# Exploring antibody swaps against an HPt domain

Our target was an HPt domain-containing protein from Gammaproteobacteria.

Target sequence: MYDIPVDLDLGMLQGLKDLLGEKFVELVKTYNSDSMRRIELMRDALQVSDFDTIKHEAHGLKGSSRNVGANSLAALCGDMEIKGKEQDTANMEQLFSAIEQQFAAISAQLRKLIA

Starting antibody Fv (heavy chain H:, light chain L:, each numbered sequentially; target residues take no prefix): VH: QVQLQQSGPGLVKPSGTLSLTCAVSGASSSVPYLLSWVRQSPGRGLEWIGGINSKGNTFYSPSLKSRVTMSVDQPKNQFSLHLTSVTAADTAVYYCARRERYTSYWGQGTLVTVSS VL: DIQLTQSPSSLSVSVGDRVTITCRASQAIFKSLAWYQQKPGKAPKLLLYAARNLQSGVPSRFSGSGSGTDFTLTISSLQPEDFATYYCQHIFAGSFFGGGTKVEIK

In silico complex, binder last:
Amino acid sequence: MYDIPVDLDLGMLQGLKDLLGEKFVELVKTYNSDSMRRIELMRDALQVSDFDTIKHEAHGLKGSSRNVGANSLAALCGDMEIKGKEQDTANMEQLFSAIEQQFAAISAQLRKLIA
Amino acid sequence: QVQLQQSGPGLVKPSGTLSLTCAVSGASSSVPYLLSWVRQSPGRGLEWIGGINSKGNTFYSPSLKSRVTMSVDQPKNQFSLHLTSVTAADTAVYYCARRERYTSYWGQGTLVTVSS
Amino acid sequence: DIQLTQSPSSLSVSVGDRVTITCRASQAIFKSLAWYQQKPGKAPKLLLYAARNLQSGVPSRFSGSGSGTDFTLTISSLQPEDFATYYCQHIFAGSFFGGGTKVEIK
Repeated sequence: MYDIPVDLDLGMLQGLKDLLGEKFVELVKTYNSDSMRRIELMRDALQVSDFDTIKHEAHGLKGSSRNVGANSLAALCGDMEIKGKEQDTANMEQLFSAIEQQFAAISAQLRKLIA
Repeated sequence: QVQLQQSGPGLVKPSGTLSLTCAVSGASSSVPYLLSWVRQSPGRGLEWIGGINSKGNTFYSPSLKSRVTMSVDQPKNQFSLHLTSVTAADTAVYYCARRERYTSYWGQGTLVTVSS
Repeated sequence: DIQLTQSPSSLSVSVGDRVTITCRASQAIFKSLAWYQQKPGKAPKLLLYAARNLQSGVPSRFSGSGSGTDFTLTISSLQPEDFATYYCQHIFAGSFFGGGTKVEIK
């Protein structure tokens, strides 16, 4: 259901790399650390039905993922934000698992770009 | 060492209000949690009544929400249930429970009888 | 609301038997399911969380499986202390318990 192909816009990332130079490494490292923090906050929130935190962190991860061209992850985060807003628990943990998997794959690709 | 200790009267008159308190000790103030009330009437299974999470969000069973109020007194670490307009159908053992990330803690249970 | 249907409602079994209890959700809940054991006069005790993970101190003869809508609790070789009622629960607030399965001595 949420098993969608990874869609990372490498053209956009190359453009960002060309524009930012050395600051591109800082962008990727900040994105990875902030994303990990948001995912951990969502994991804790799921355990106690804290839908406001799920909505808030999914919204933030959606925006930051769009900014690095992580379009598939941004789409999943948009779905999670809606579920948090509506308190819709159907498939919510399945969607969260998909977000974790997408981030792991995208994070690995981003690390290669700054290696 | 998280412990839940229940208190409150075990006998309530019909049309009255059932009031119970759950004292929580040994819990970390920084750990996300969900505090719930659950009841079990004779010959029936467990019934979730409602709960309050560490962010103060409240959740009520749809069948009971018009009669249920819950609150947390954070300075006293007390979690309270009020159920109004009780009938014999509300006779049950009432439990408070605290769920954390991968574990749950339960109070000792309180039998509340609604005399008809 | 997500409904949980447990089956069977009761079992008559002997020590050493393999016991399987099922819990079916009305909608997909992936792994958002807990299993509890309750003995007469006692509060429920958490056995498994996230459908398959044993709580600390729970014997390895207990196991869980399933994701989505169909879940099972298995006791590989029933012991005398395992005669109890077992409940499944969807872990999100506003969800209900299953109806319970009473495991009795034959």

Every structure and outcome here came from prediction, and real binding may differ.

## Round 1

We began with H:Y33F and L:F30H, which were expected to leave affinity intact. In CDR-H1, either ring only grazed Val48. In CDR-L1, histidine kept phenylalanine's packing against Glu93 and Ser97 but lost Gln94, apparently at little cost. The starting design remained the current lead.

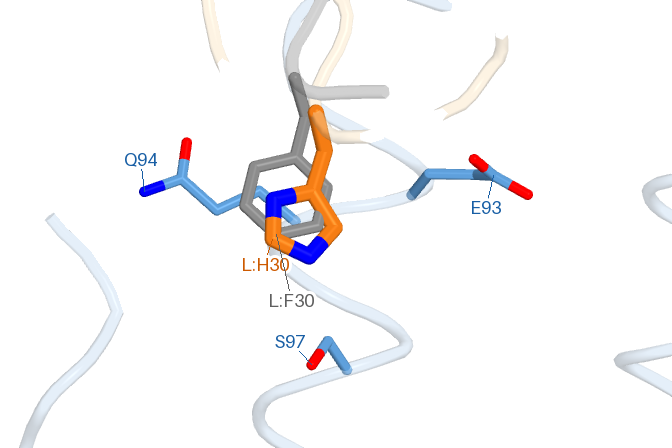
L:F30H beside Glu93, Gln94 and Ser97, with the old side chain gray, the new one orange and target residues blue. Only one of the repeated predictions is pictured each time, with dashes for its possible hydrogen bonds; a bond that most other predictions lack is treated as absent in the text.

## Round 2

Relative to the current lead, H:R101G with L:I91N strengthened the predicted association. In CDR-H3, H:Arg101 had formed salt bridges with Glu40 and Asp44, but also sat against the like-charged Arg43. Glycine gave up all of that, perhaps relieving repulsion and crowding. In CDR-L3, L:Asn91 made no steady contact where isoleucine had brushed Gln47. We carried both forward, unable to divide the credit.

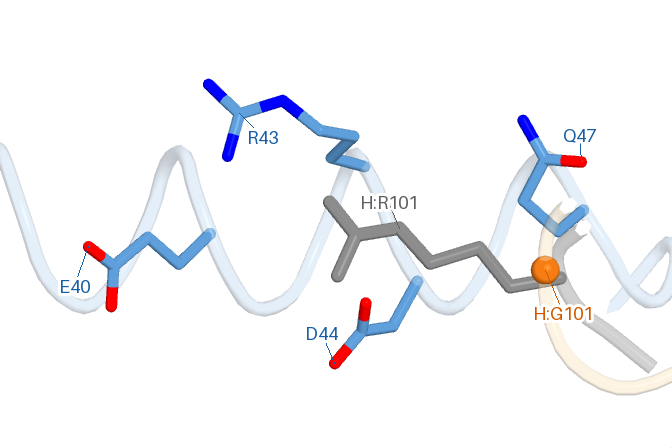
H:R101G with Glu40, Arg43, Asp44 and Gln47.

## Round 3

Predicted affinity after H:N53D and H:Y102R stood far below that of the current lead, and no reliable pose emerged. H:Asn53, in CDR-H2, had hydrogen-bonded to the Val48 backbone, while H:Tyr102 had skimmed Gln47. Aspartate cannot donate that bond and might have been repelled by Asp50, though either swap could have been responsible.

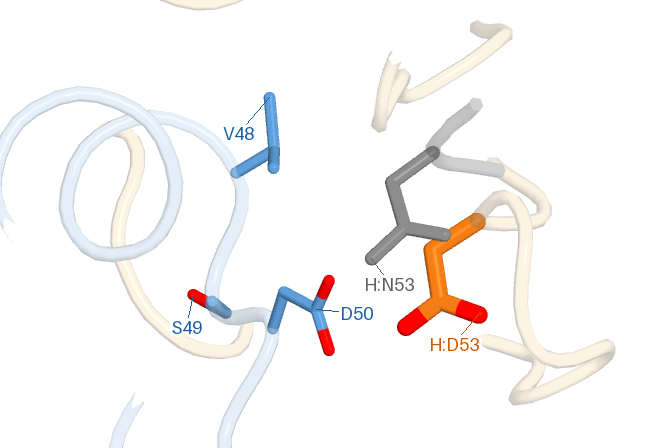
H:N53D with Val48, Ser49 and Asp50.

## Round 4

With L:S32N and L:A93L, the modelled association deteriorated sharply. L:Ser32 had hydrogen-bonded to Glu93, and L:Ala93 had rested against Thr89. The longer asparagine may have spoiled the bond's geometry, but without a trustworthy pose we could not separate the swaps.

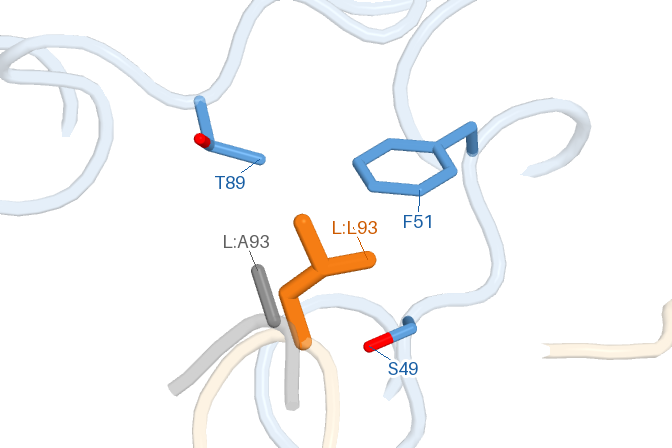
L:A93L with Ser49, Phe51 and Thr89.

## Round 5

As for H:Y33F with H:L34A, predicted binding suffered badly, and the model could not place the antibody confidently. Both original residues had only grazed Val48, so the contacts explained little. Since H:Y33F had been tolerated earlier, I suspected that trimming the leucine removed support for CDR-H1.

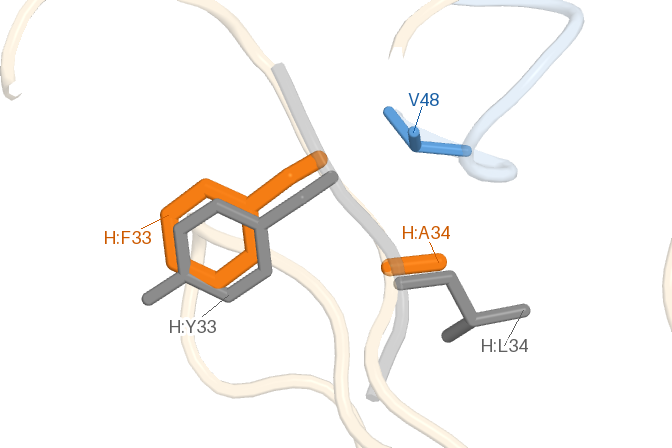
H:L34A and H:Y33F beside Val48.

## Round 6

H:L34I and L:F92Y were expected to lower affinity greatly. L:Phe92 had packed against Leu46, Thr89, Met92 and Glu93. Now the antibody bound in a different pose, with tyrosine hydrogen-bonding to Asp79 and H:Ile34 against Met1. The added hydroxyl may have been unwelcome in the original, partly hydrophobic patch.

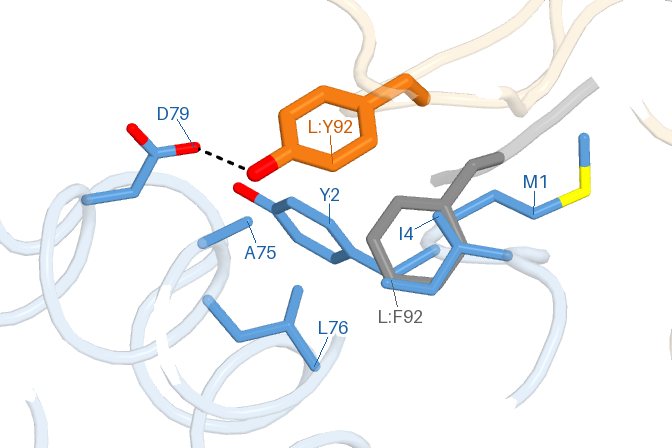
L:F92Y with Met1, Tyr2, Ile4, Ala75, Leu76 and Asp79, the earlier binder superposed on the variant's pose.

## Round 7

Compared with the current lead, H:N57S and H:F59K greatly strengthened the predicted association. Both sat in CDR-H2. Where asparagine had brushed Ser49, serine hydrogen-bonded to Asp50. Where phenylalanine had packed on Ser49, lysine hydrogen-bonded to it and lay along Val48. Polar donors seemed to suit this target loop.

The pose also shifted: H:Pro32 moved onto Arg37, Glu40 and Leu41, and H:Lys55 lost its salt bridge to Asp50. The pair became part of the current lead.

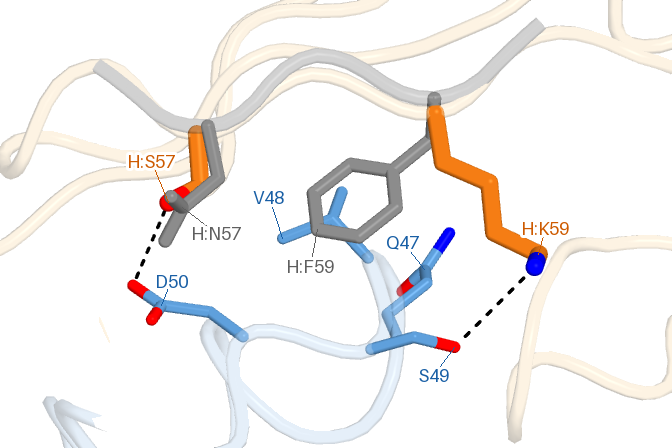
H:F59K and H:N57S with Gln47, Val48, Ser49 and Asp50, the earlier binder superposed on the variant's pose.

## Round 8

After H:L34F and H:S57I, computed affinity fell far short of the current lead's. Leucine had packed on Asp44 and Gln47, whereas phenylalanine met Gln47 and Val48. Isoleucine still touched Asp50 but could not replace serine's hydrogen bond, plausibly leaving a carboxylate against a greasy side chain.

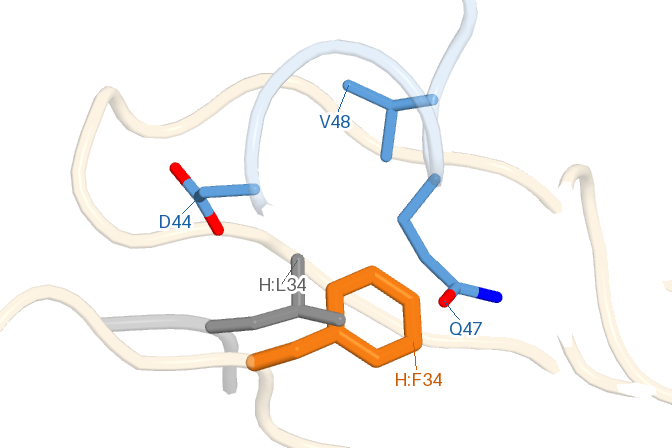
H:L34F with Asp44, Gln47 and Val48.

## Round 9

With H:S57D and H:G101K, the modelled association seemed to collapse, leaving no dependable pose. Aspartate put a negative charge where serine had bonded to Asp50. Lysine restored a long positive side chain where glycine had skimmed Glu40 and Arg43. Either could have brought like charges together.

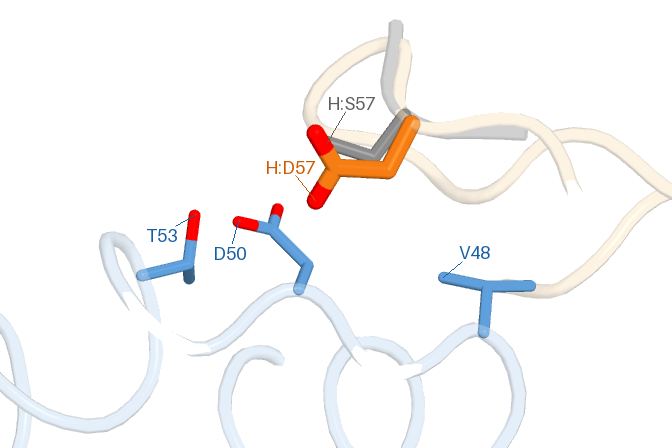
H:S57D with Val48, Asp50 and Thr53, the variant superposed on the earlier pose.

## Round 10

When it came to H:Y102F and L:S32R, predicted binding suffered heavily. H:Tyr102 had been hydrogen-bonding to Arg43 and Glu100; phenylalanine, lacking the hydroxyl, packed on Glu40 instead. Arginine traded serine's hydrogen bonds to Glu93 for a salt bridge, but the pose shifted and H:Pro32 left Arg37 and Glu40. Notice that a new salt bridge did not guarantee a better prediction.

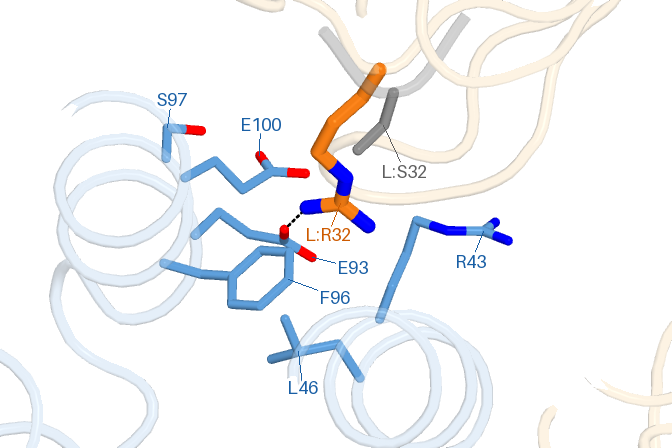
L:S32R with Arg43, Leu46, Glu93, Phe96, Ser97 and Glu100, the earlier binder superposed on the variant's pose.

## Round 11

L:F92Y and L:G94K, both in CDR-L3, were expected to reduce affinity steeply. Tyrosine abandoned Leu46 and Met92 and hydrogen-bonded to Glu100. Lysine lost glycine's backbone-to-backbone bond with Gln47, perhaps because that bond needed glycine's flexibility. Tyrosine had now left this patch twice, though never as a lone swap.

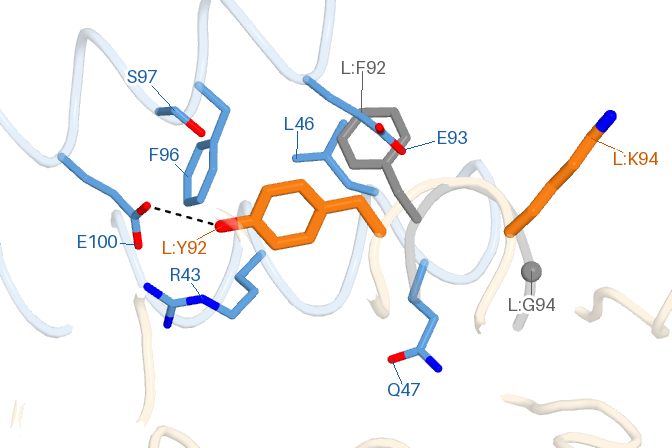
L:F92Y and L:G94K with Arg43, Leu46, Gln47, Glu93, Phe96, Ser97 and Glu100.

## Round 12

Relative to the current lead, L:I29L did not appreciably alter the predicted association. Both isomers made only glancing contact with Glu93 from CDR-L1, so their branching probably mattered little. We kept isoleucine.

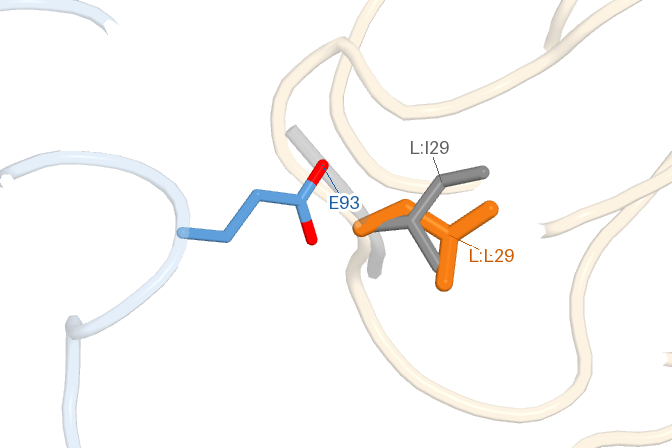
L:I29L beside Glu93.

## Round 13

Expected affinity after H:Y33F and H:N53P stood far below that of the current lead. H:Asn53 had packed on Asp44 and Val48 and hydrogen-bonded to Asp50. Proline, which donates no hydrogen bond and constrains the backbone, hardly reached the target. The bonds from H:Ser57 and H:Lys59 vanished too, as did H:Tyr33's backbone bond to Asp44. My inference was that proline had disturbed CDR-H2.

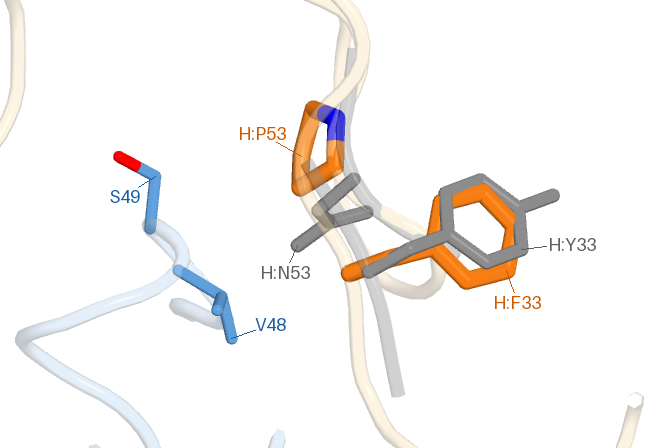
H:N53P and H:Y33F with Val48 and Ser49, the earlier binder superposed on the variant's pose.

## Round 14

With L:A93L alone, the modelled association improved. Leucine kept alanine's backbone bond to Leu46 and added packing against Ser49 and Thr89, apparently filling spare room. Nearby, L:Asn91 gained a hydrogen bond to Gln47, although H:Tyr33 and H:Asn53 lost contacts with Asp44. We kept the swap. Its showing in round 4 may therefore have reflected L:S32N, or the earlier pose.

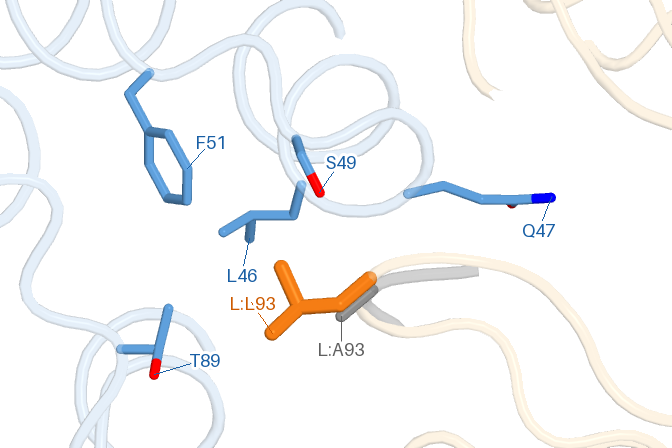
L:A93L with Leu46, Gln47, Ser49, Phe51 and Thr89.

## Round 15

On the matter of H:G51F, predicted binding suffered. This CDR-H2 glycine had only brushed Val48, and phenylalanine packed on both Gln47 and Val48. But L:Asn91 lost its hold on Gln47, suggesting that the ring had crowded out a better partner.

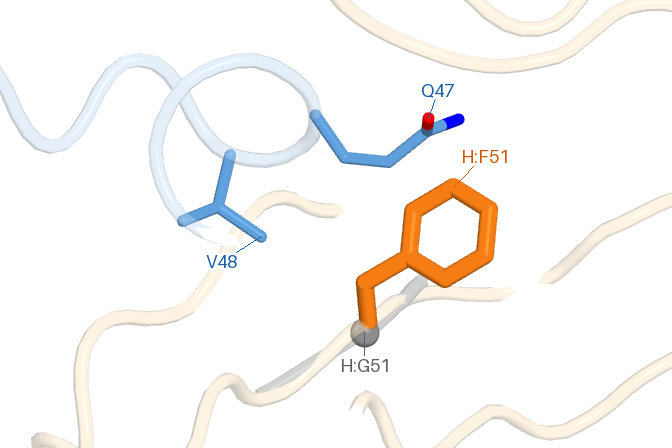
H:G51F with Gln47 and Val48.

## What the predictions favored

The best design came from round 14 and carried H:R101G, H:N57S, H:F59K, L:I91N and L:A93L. Its interface was confidently modelled, and it was predicted to bind far better than the start.

Final sequences: VH: QVQLQQSGPGLVKPSGTLSLTCAVSGASSSVPYLLSWVRQSPGRGLEWIGGINSKGSTKYSPSLKSRVTMSVDQPKNQFSLHLTSVTAADTAVYYCARREGYTSYWGQGTLVTVSS VL: DIQLTQSPSSLSVSVGDRVTITCRASQAIFKSLAWYQQKPGKAPKLLLYAARNLQSGVPSRFSGSGSGTDFTLTISSLQPEDFATYYCQHNFLGSFFGGGTKVEIK

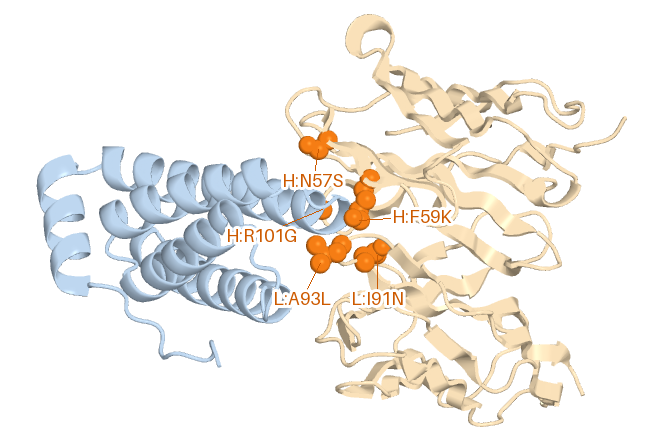
The final complex, with the target pale blue, the binder pale orange and side chains differing from the start as orange spheres.

So what did this target want? Around Val48, Ser49 and Asp50, the predictions favored hydrogen-bond donors: H:Asn53, H:Ser57 and H:Lys59. Along the preceding helix, H:Pro32 and H:Leu34 supplied packing, H:Arg99 paired with Asp44, and H:Tyr102 bonded to Arg43 and Glu100, beside a compact H:Gly101.

In the light chain, they favored hydrophobic L:Phe92 against Leu46 and Met92, and L:Leu93 against Ser49 and Thr89. L:Asn91 and the L:Gly94 backbone held Gln47, while L:Phe30 and the small, polar L:Ser32 engaged Glu93.

They disfavored bulk at H:Gly51 and, more tentatively because these swaps came in pairs, acids near Asp50, long positive side chains near Arg43, a hydroxyl on L:Phe92, and replacements for H:Asn53, H:Leu34, L:Ser32 or L:Gly94.